# Tuning a nanobody against a Promicromonosporaceae excisionase

The target is an excisionase from Promicromonosporaceae, possibly a single domain of it. The site is mostly helical, with a few loop residues at its edges. Every structure here is a prediction, and every statement about binding is inferred from those models without measurement.

Target sequence: MTALDSRTVVPEERDADALTMLADTLASVSAAEIVVRDGARAPIPGDLVELLRDAVSNLASGRAVTLTTRDSVLTTQAAANLLGVSRPTLVRLLDQHLIPYTQPQTHRRVLLADVLAYRAKLREQQGRALQEMADEAQQDGLTGFVETR

Starting nanobody: EVQLVESGGGLVEAGGSLRLSCVASGLPSEPLLMAWFRQVPGQEREFVSHIGWLLGSAYYADSVKGRFTISRDNAKNAMYLQMNELKPDDTAVYYCAATIIETDSSGRPKRRTFWGQGTQVTVSS

The two are predicted to dock like this:
Amino acid sequence: MTALDSRTVVPEERDADALTMLADTLASVSAAEIVVRDGARAPIPGDLVELLRDAVSNLASGRAVTLTTRDSVLTTQAAANLLGVSRPTLVRLLDQHLIPYTQPQTHRRVLLADVLAYRAKLREQQGRALQEMADEAQQDGLTGFVETR
Amino acid sequence: EVQLVESGGGLVEAGGSLRLSCVASGLPSEPLLMAWFRQVPGQEREFVSHIGWLLGSAYYADSVKGRFTISRDNAKNAMYLQMNELKPDDTAVYYCAATIIETDSSGRPKRRTFWGQGTQVTVSS
């Protein structure tokens, strides 16, 4: 695991009323956006709303909150589930070095980020292939072959 | 030699169903994806549906969403298109296509696409 970066927010007494109001507001919503003082708006993704709800609830209760970031490590079965393939298929991808992994003991470990990067790479290649098929289809009525160089 | 062979086309009344099959043989590697296109004479081929081969993700043209279902059988190198609630506008020659990634003589990866000969689907009113 990489070294952890962390930051702690400690609730201050002077913020208690604001924290309580924010906690009450977040407790009942499923969607939110940030509105800054000049009127600009940005939506908050739902998972981040839940994270904010948990953090503010703890701060309003007088607890400090520490944010720590780290890489998510998956088993081969979890990585396979995420990709929607069998575990043997996932292991084949690892053995072919198409997805990075480590094996500190008997079991392979795969980073979530690397699985997502592989999925994104596949989707990008598929998008290019579909565009090439569409281009060939547009040319078919004139020549009956595709010029690809 | 690579061959993609479509089957399952035919004549069907509006509202009916057909199931198309495409079997790929001779591919030098597993497909990146397989797709269905269709063509009415005098028109360009139009996208119908595709399926990512490894992950099984399916995508559809708006005109067929909810009526058509694509699937695949990786072991047989086969792709299927279940067509329900057929309309006269679905009348066309349906083509199977497959794309693979292979390495050229200089070692660079490139995509190659193969097309089938097509199968006629005719939907009568």
């Amino acid at each position: 695991m990489t070294a952890l970066d962390s930051r702690t927010v400690v609730p201050e007494e002077r913020d208690a009323d604001a924290l309580t109001m924010l906690a009450d507001t977040l407790a009942s919503v499923s969607a939110a956006e940030i509105v800054v003082r000049d009127g600009a708006r940005a939506p908050i993704p739902g998972d981040l709303v839940e994270l904010l709800r948990d953090a503010v609830s703890n701060l309003a209760s007088g607890r400090a909150v520490t944010l720590t970031t780290r890489d998510s490590v998956l088993t081969t079965q979890a990585a396979a589930n995420l990709l929607g393939v069998s575990r043997p298929t996932l292991v084949r991808l690892l053995d072919q070095h198409l997805i990075p992994y480590t094996q500190p003991q008997t079991h392979r470990r795969v980073l979530l980020a690397d699985v997502l990067a592989y999925r994104a790479k596949l989707r990008e290649q598929q998008g290019r292939a579909l565009q090439e098929m569409a281009d060939e289809a547009q040319q078919d009525g004139l020549t009956g072959f595709v010029e690809t160089r | 030699e690579v061959q993609l062979v479509e089957s399952g086309g035919g004549l069907v009344e509006a509202g009916g169903s057909l199931r198309l099959s495409c079997v790929a043989s001779g591919l030098p590697s597993e497909p990146l994806l397989m797709a269905w296109f269709r063509q009415v004479p005098g028109q360009e081929r139009e996208f119908v549906s595709h399926i990512g081969w490894l992950l099984g993700s399916a995508y559809y043209a708006d005109s067929v969403k909810g009526r058509f279902t694509i699937s695949r059988d990786n072991a047989k190198n086969a792709m299927y298109l279940q067509m329900n609630e057929l309309k006269p506008d679905d009348t066309a020659v349906y083509y199977c296509a497959a794309t693979i990634i292979e390495t050229d003589s200089s070692g660079r990866p490139k995509r190659r696409t193969f097309w089938g000969q097509g199968t006629q689907v005719t939907v009568s009113s």

Numbering runs sequentially along each chain, without an antibody scheme. The nanobody's CDR1, CDR3 and framework meet the target helix spanning Q125 to A137, while CDR2 reaches toward L83, V85 and L93. Each variant is built on, and compared with, the best design so far, called the incumbent. Substitutions are always in the nanobody.

## T99->I

Predicted binding is sharply reduced. In CDR3, T99 rests against target A129, and with isoleucine the model finds no reliable binding mode. The likely reading is that this spot has little room for extra bulk, or needs the hydroxyl.

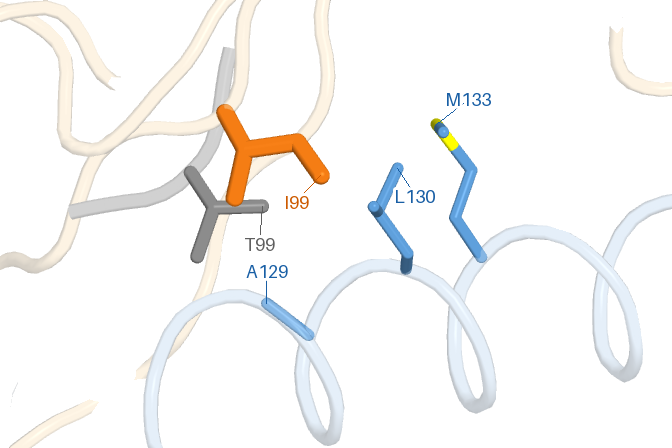
T99->I near target A129, L130 and M133, with the old side chain gray, the new one orange and target residues blue. Here and below, any dashes link polar atoms that lie close in one sampled model; the text goes by what most predictions agree on, which may be fewer bonds.

## K110->R

This leaves predicted binding essentially unchanged. Neither side chain at this CDR3 position makes lasting contact with the target, and the charge is conserved. The starting design stays the incumbent.

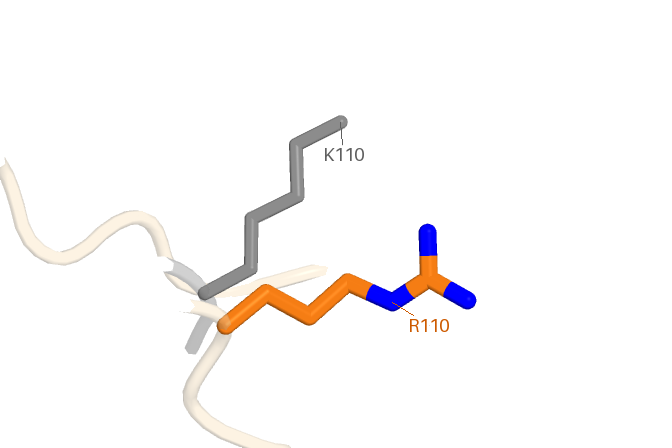
K110->R, with no target residue close enough to draw.

## L54->V, I101->D and R111->K

Together these reduce predicted binding. In CDR2, the shorter V54 keeps target L93 and picks up L122 but loses V85 and Y118. In CDR3, D101 gives up a glancing contact with Q125. K111 lacks arginine's hydrogen bond to Q125 and salt bridge to E132, yet still sits near the positive R128. The salt bridge from nanobody E30 to target R92 also goes. New packing elsewhere apparently cannot compensate, though no single substitution can be blamed.

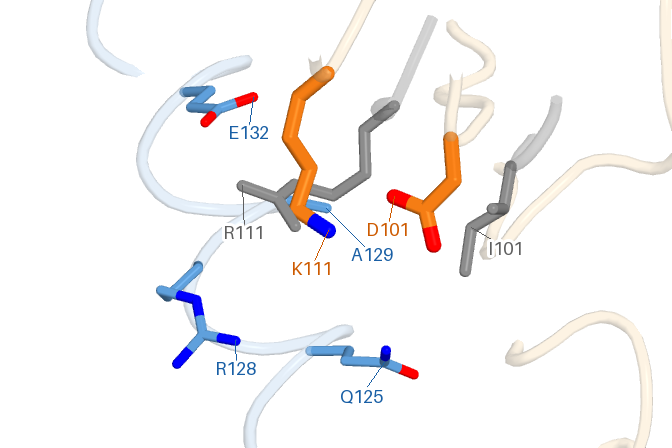
R111->K and I101->D beside target Q125, R128, A129 and E132.

## T113->I

Predicted binding holds about level. T113 in CDR3 touches only target M133, whereas isoleucine also lies against E132 and E136. The wider contact brings no evident gain, and the variant is set aside.

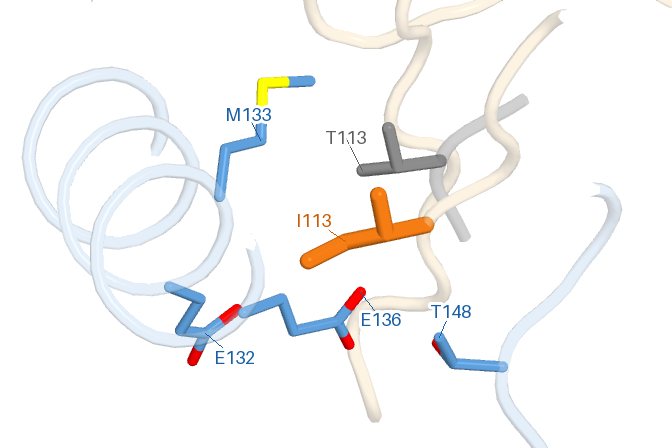
T113->I with target E132, M133, E136 and T148.

## L33->H, A97->E and T99->F

Predicted binding is greatly reduced, and no convincing complex forms. In the incumbent, L33 of CDR1 packs against target Q126, L130 and M133, while A97 and T99 of CDR3 cover M133 and A129. A polar ring, a charge and a bulky aromatic could each disturb this largely nonpolar patch.

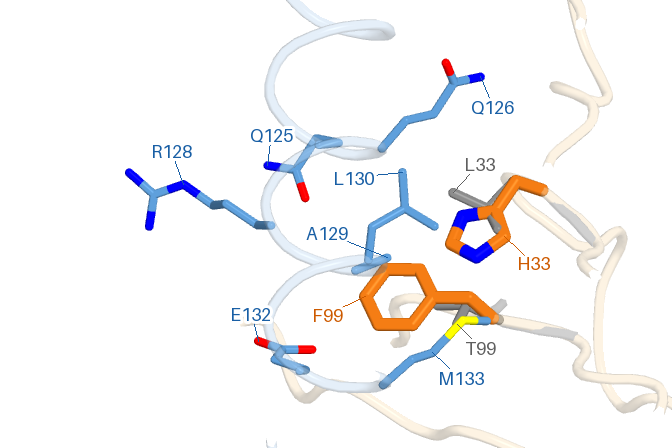
L33->H and T99->F overlaid on the incumbent's pose, along the target helix from Q125 to M133.

## L32->I, L55->Y and R111->S

The result is a steep reduction in predicted binding, with no dependable placement of the nanobody. L32 in CDR1 normally leans on target Q125 and Q126 and makes a backbone hydrogen bond to the latter. L55 in CDR2 lies on L83, R119 and L122. Both are reshaped, and serine is too short to replace R111's polar links, so the cause could lie in any of three loops.

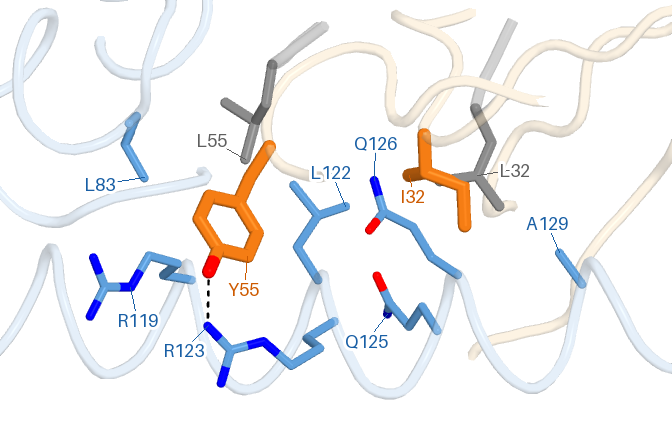
L55->Y and L32->I among target L83, R119, L122, Q125 and Q126.

## L32->N, H50->V and R111->H

Predicted binding is heavily reduced. The model cannot settle on an arrangement, so only the old contacts guide us. Asparagine makes position 32 polar, valine shrinks the CDR2 side chain covering target L130, and histidine probably cannot span Q125 and E132 as arginine does.

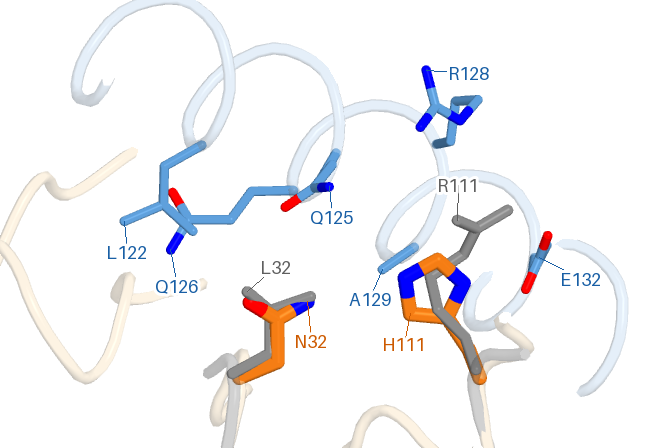
R111->H and L32->N near target Q125, Q126, R128 and E132.

## L55->Q

Predicted binding is improved. Glutamine trades leucine's packing on target L83, R119 and L122 for a hydrogen bond to Q126. Nanobody L54 also gains contact with T89, and I101 settles against Q125. An amide seems to suit this position, where a polar partner is within reach. This variant becomes the incumbent.

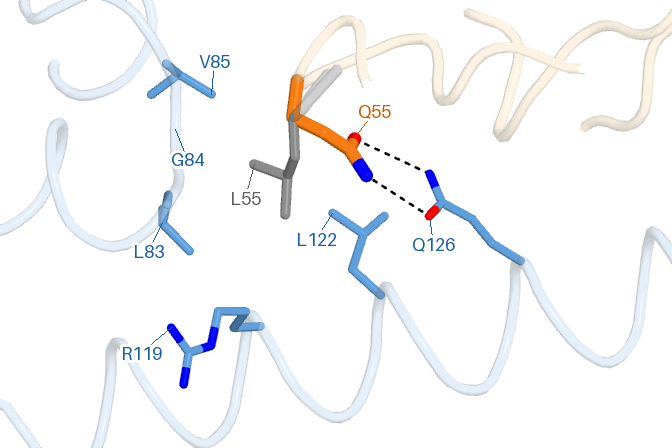
L55->Q with target L83, R119, L122 and Q126.

## L54->N

Here predicted binding is strongly reduced. Leucine sits against target V85, T89 and L93, whereas asparagine hydrogen-bonds to the backbone of G84. The nanobody shifts, and Q55 loses its bond to Q126. Since the two side chains are similar in size, the patch probably needs leucine's nonpolar surface.

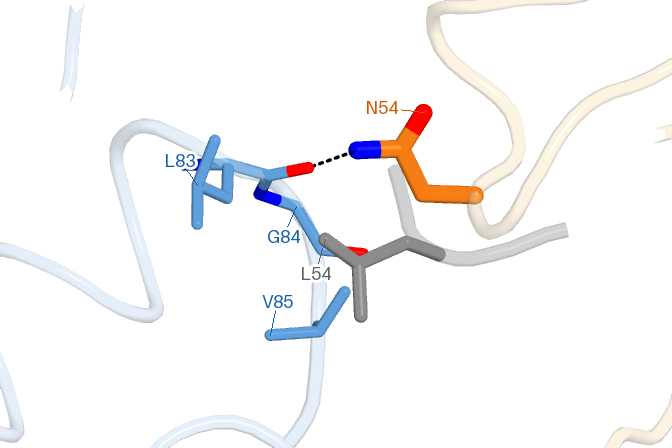
L54->N beside target L83, G84 and V85, with the old binder overlaid on the new pose.

## L33->I, K110->R and T113->I

The combination improves predicted binding. I33 touches the same target residues as the incumbent's leucine: Q126, A129, L130 and M133. R110 stays clear of the target, and I113 again extends over E132 and E136. Nanobody I101 loses its packing on Q125, as does R111 on E132.

The substitutions at 110 and 113 are each neutral on the starting design, which hints at a better fit for I33. It is never tested alone, however, and the contacts do not explain the gain. All three pass into the new incumbent.

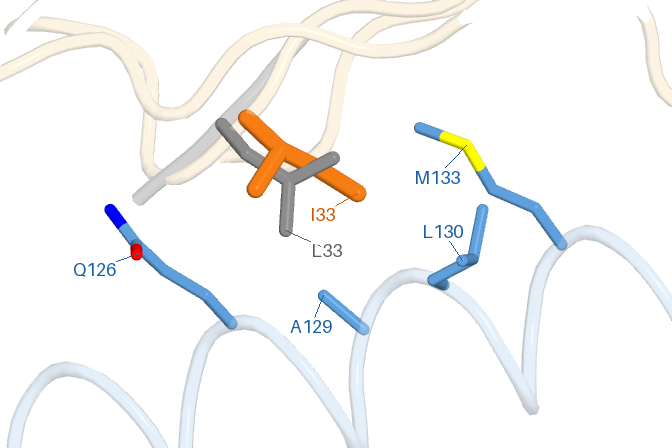
L33->I against target Q126, A129, L130 and M133.

## L32->F, L54->D and T99->G

Predicted binding is reduced by a wide margin. F32 spreads onto target L122 and A129, D54 keeps V85 but swaps T89 for a backbone hydrogen bond to S86, and G99 leaves A129 and only grazes M133. The nanobody moves, and both I33 and A35 come off M133. Losing that central packing plausibly outweighs the phenylalanine's extra reach.

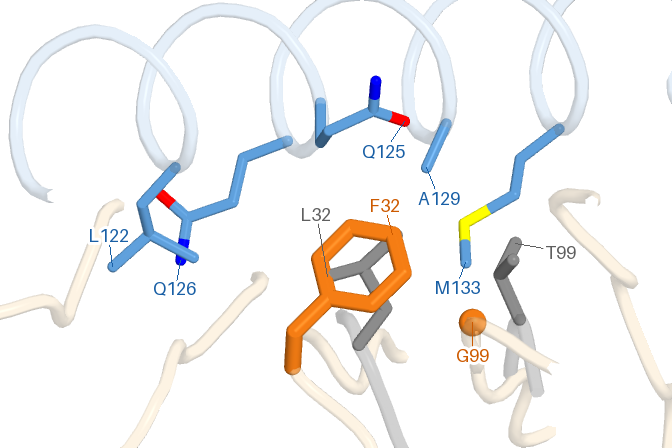
L32->F and T99->G with target L122, Q125, Q126, A129 and M133.

## I33->K

This single substitution drastically reduces predicted binding, leaving no credible complex. Lysine would bring a charge against target A129, L130 and M133, none of which can neutralize it.

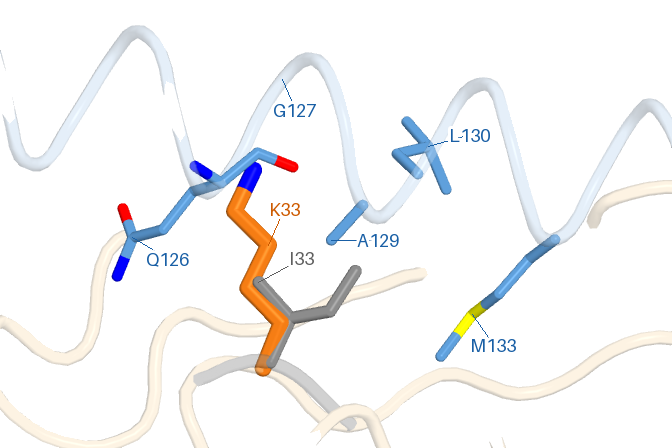
I33->K overlaid on the incumbent's pose, near target Q126, A129, L130 and M133.

## E30->D, Q55->D and I113->T

Predicted binding is reduced. D30 in CDR1, one carbon shorter, loses the salt bridge to target R92. D55 still bonds to Q126, while T113 retreats to M133 alone. The hydrogen bonds from nanobody L32 to Q126 and from R111 to Q125 also disappear. The cost may be spread over several losses.

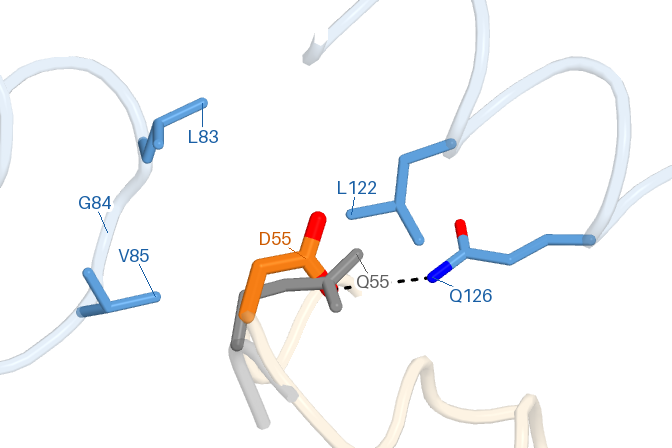
Q55->D near target L83, V85, L122 and Q126.

## I33->L, T99->S and I113->D

A large reduction in predicted binding follows, with no trustworthy model of the complex. Leucine at 33 is compatible with earlier designs, so suspicion falls on the other two. Serine removes a methyl group beside target A129, and aspartate would face the acidic E132 and E136.

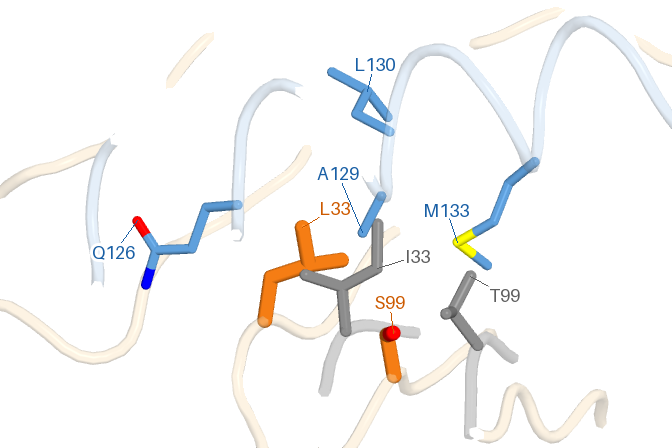
I33->L and T99->S with target Q126, A129, L130 and M133.

## I33->D, L54->I and A97->M

Predicted binding is severely reduced, and the nanobody's position is uncertain. Aspartate at 33 would bury a charge near target L130 and M133, echoing the lysine variant. Methionine at 97 may crowd M133, and isoleucine at 54 changes the shape offered to V85 and T89. Their effects cannot be separated.

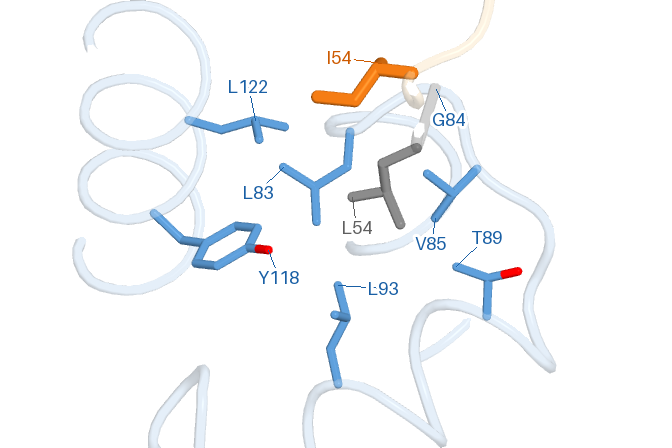
L54->I overlaid on the incumbent's pose, among target V85, T89, L93 and Y118.

## P109->K

Predicted binding is effectively unchanged. Neither proline nor lysine at this CDR3 position engages the target steadily. Nanobody R111 regains packing on target E132 without clear benefit, so the incumbent stands.

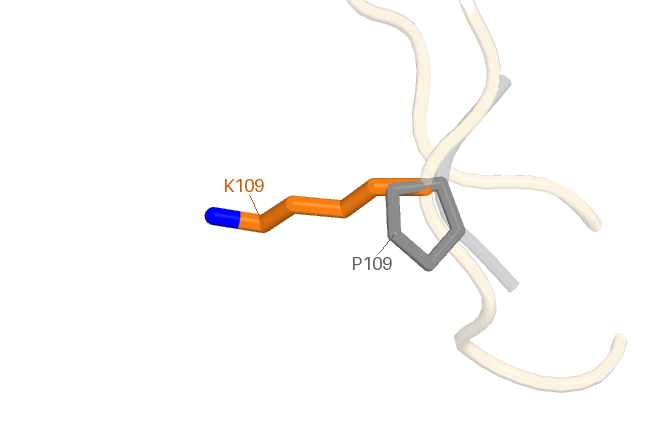
P109->K, with no target residue within drawing range.

## The final design

The best design carries L33->I, L55->Q, K110->R and T113->I. Its interface is modelled with confidence, and predicted binding is greatly improved over the start.

Final sequence: EVQLVESGGGLVEAGGSLRLSCVASGLPSEPLIMAWFRQVPGQEREFVSHIGWLQGSAYYADSVKGRFTISRDNAKNAMYLQMNELKPDDTAVYYCAATIIETDSSGRPRRRIFWGQGTQVTVSS

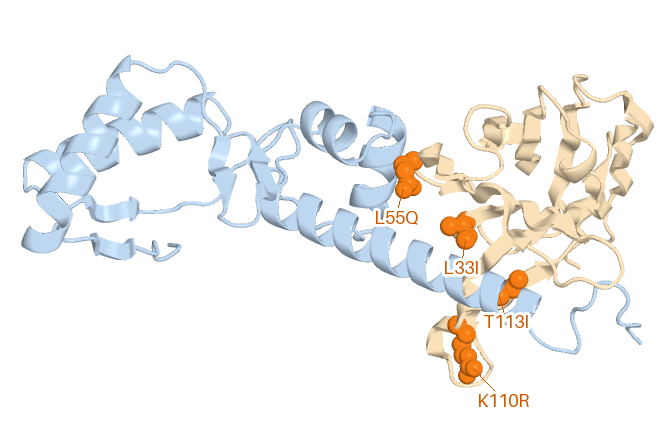
The final complex, with the target pale blue, the nanobody pale orange and the substituted side chains as orange spheres.

## What this target wants

The predictions favor a close, largely nonpolar cover over target A129, L130 and M133. On the nanobody, that means isoleucine or leucine at 33, small alanines at 35 and 97, and threonine at 99. H50, I113 and framework F37, F47 and W115 complete the cover. A second patch, around target V85 and T89, favors leucine at 54.

Polar contacts surround this core. The best-supported choice is glutamine at 55, bonding to target Q126. The favored design also keeps L32's backbone bond to Q126, E30 paired with R92, R111 reaching Q125 and E132, and W115 bonded to E136. Nanobody positions 109 and 110 tolerate the basic residues tried.

The clearest things to avoid are a charge at 33, asparagine at 54 and isoleucine at 99. Other replacements at 99, and any at 32, 97 or 111, also accompany reduced predicted binding, but only in combinations, so those warnings are less certain.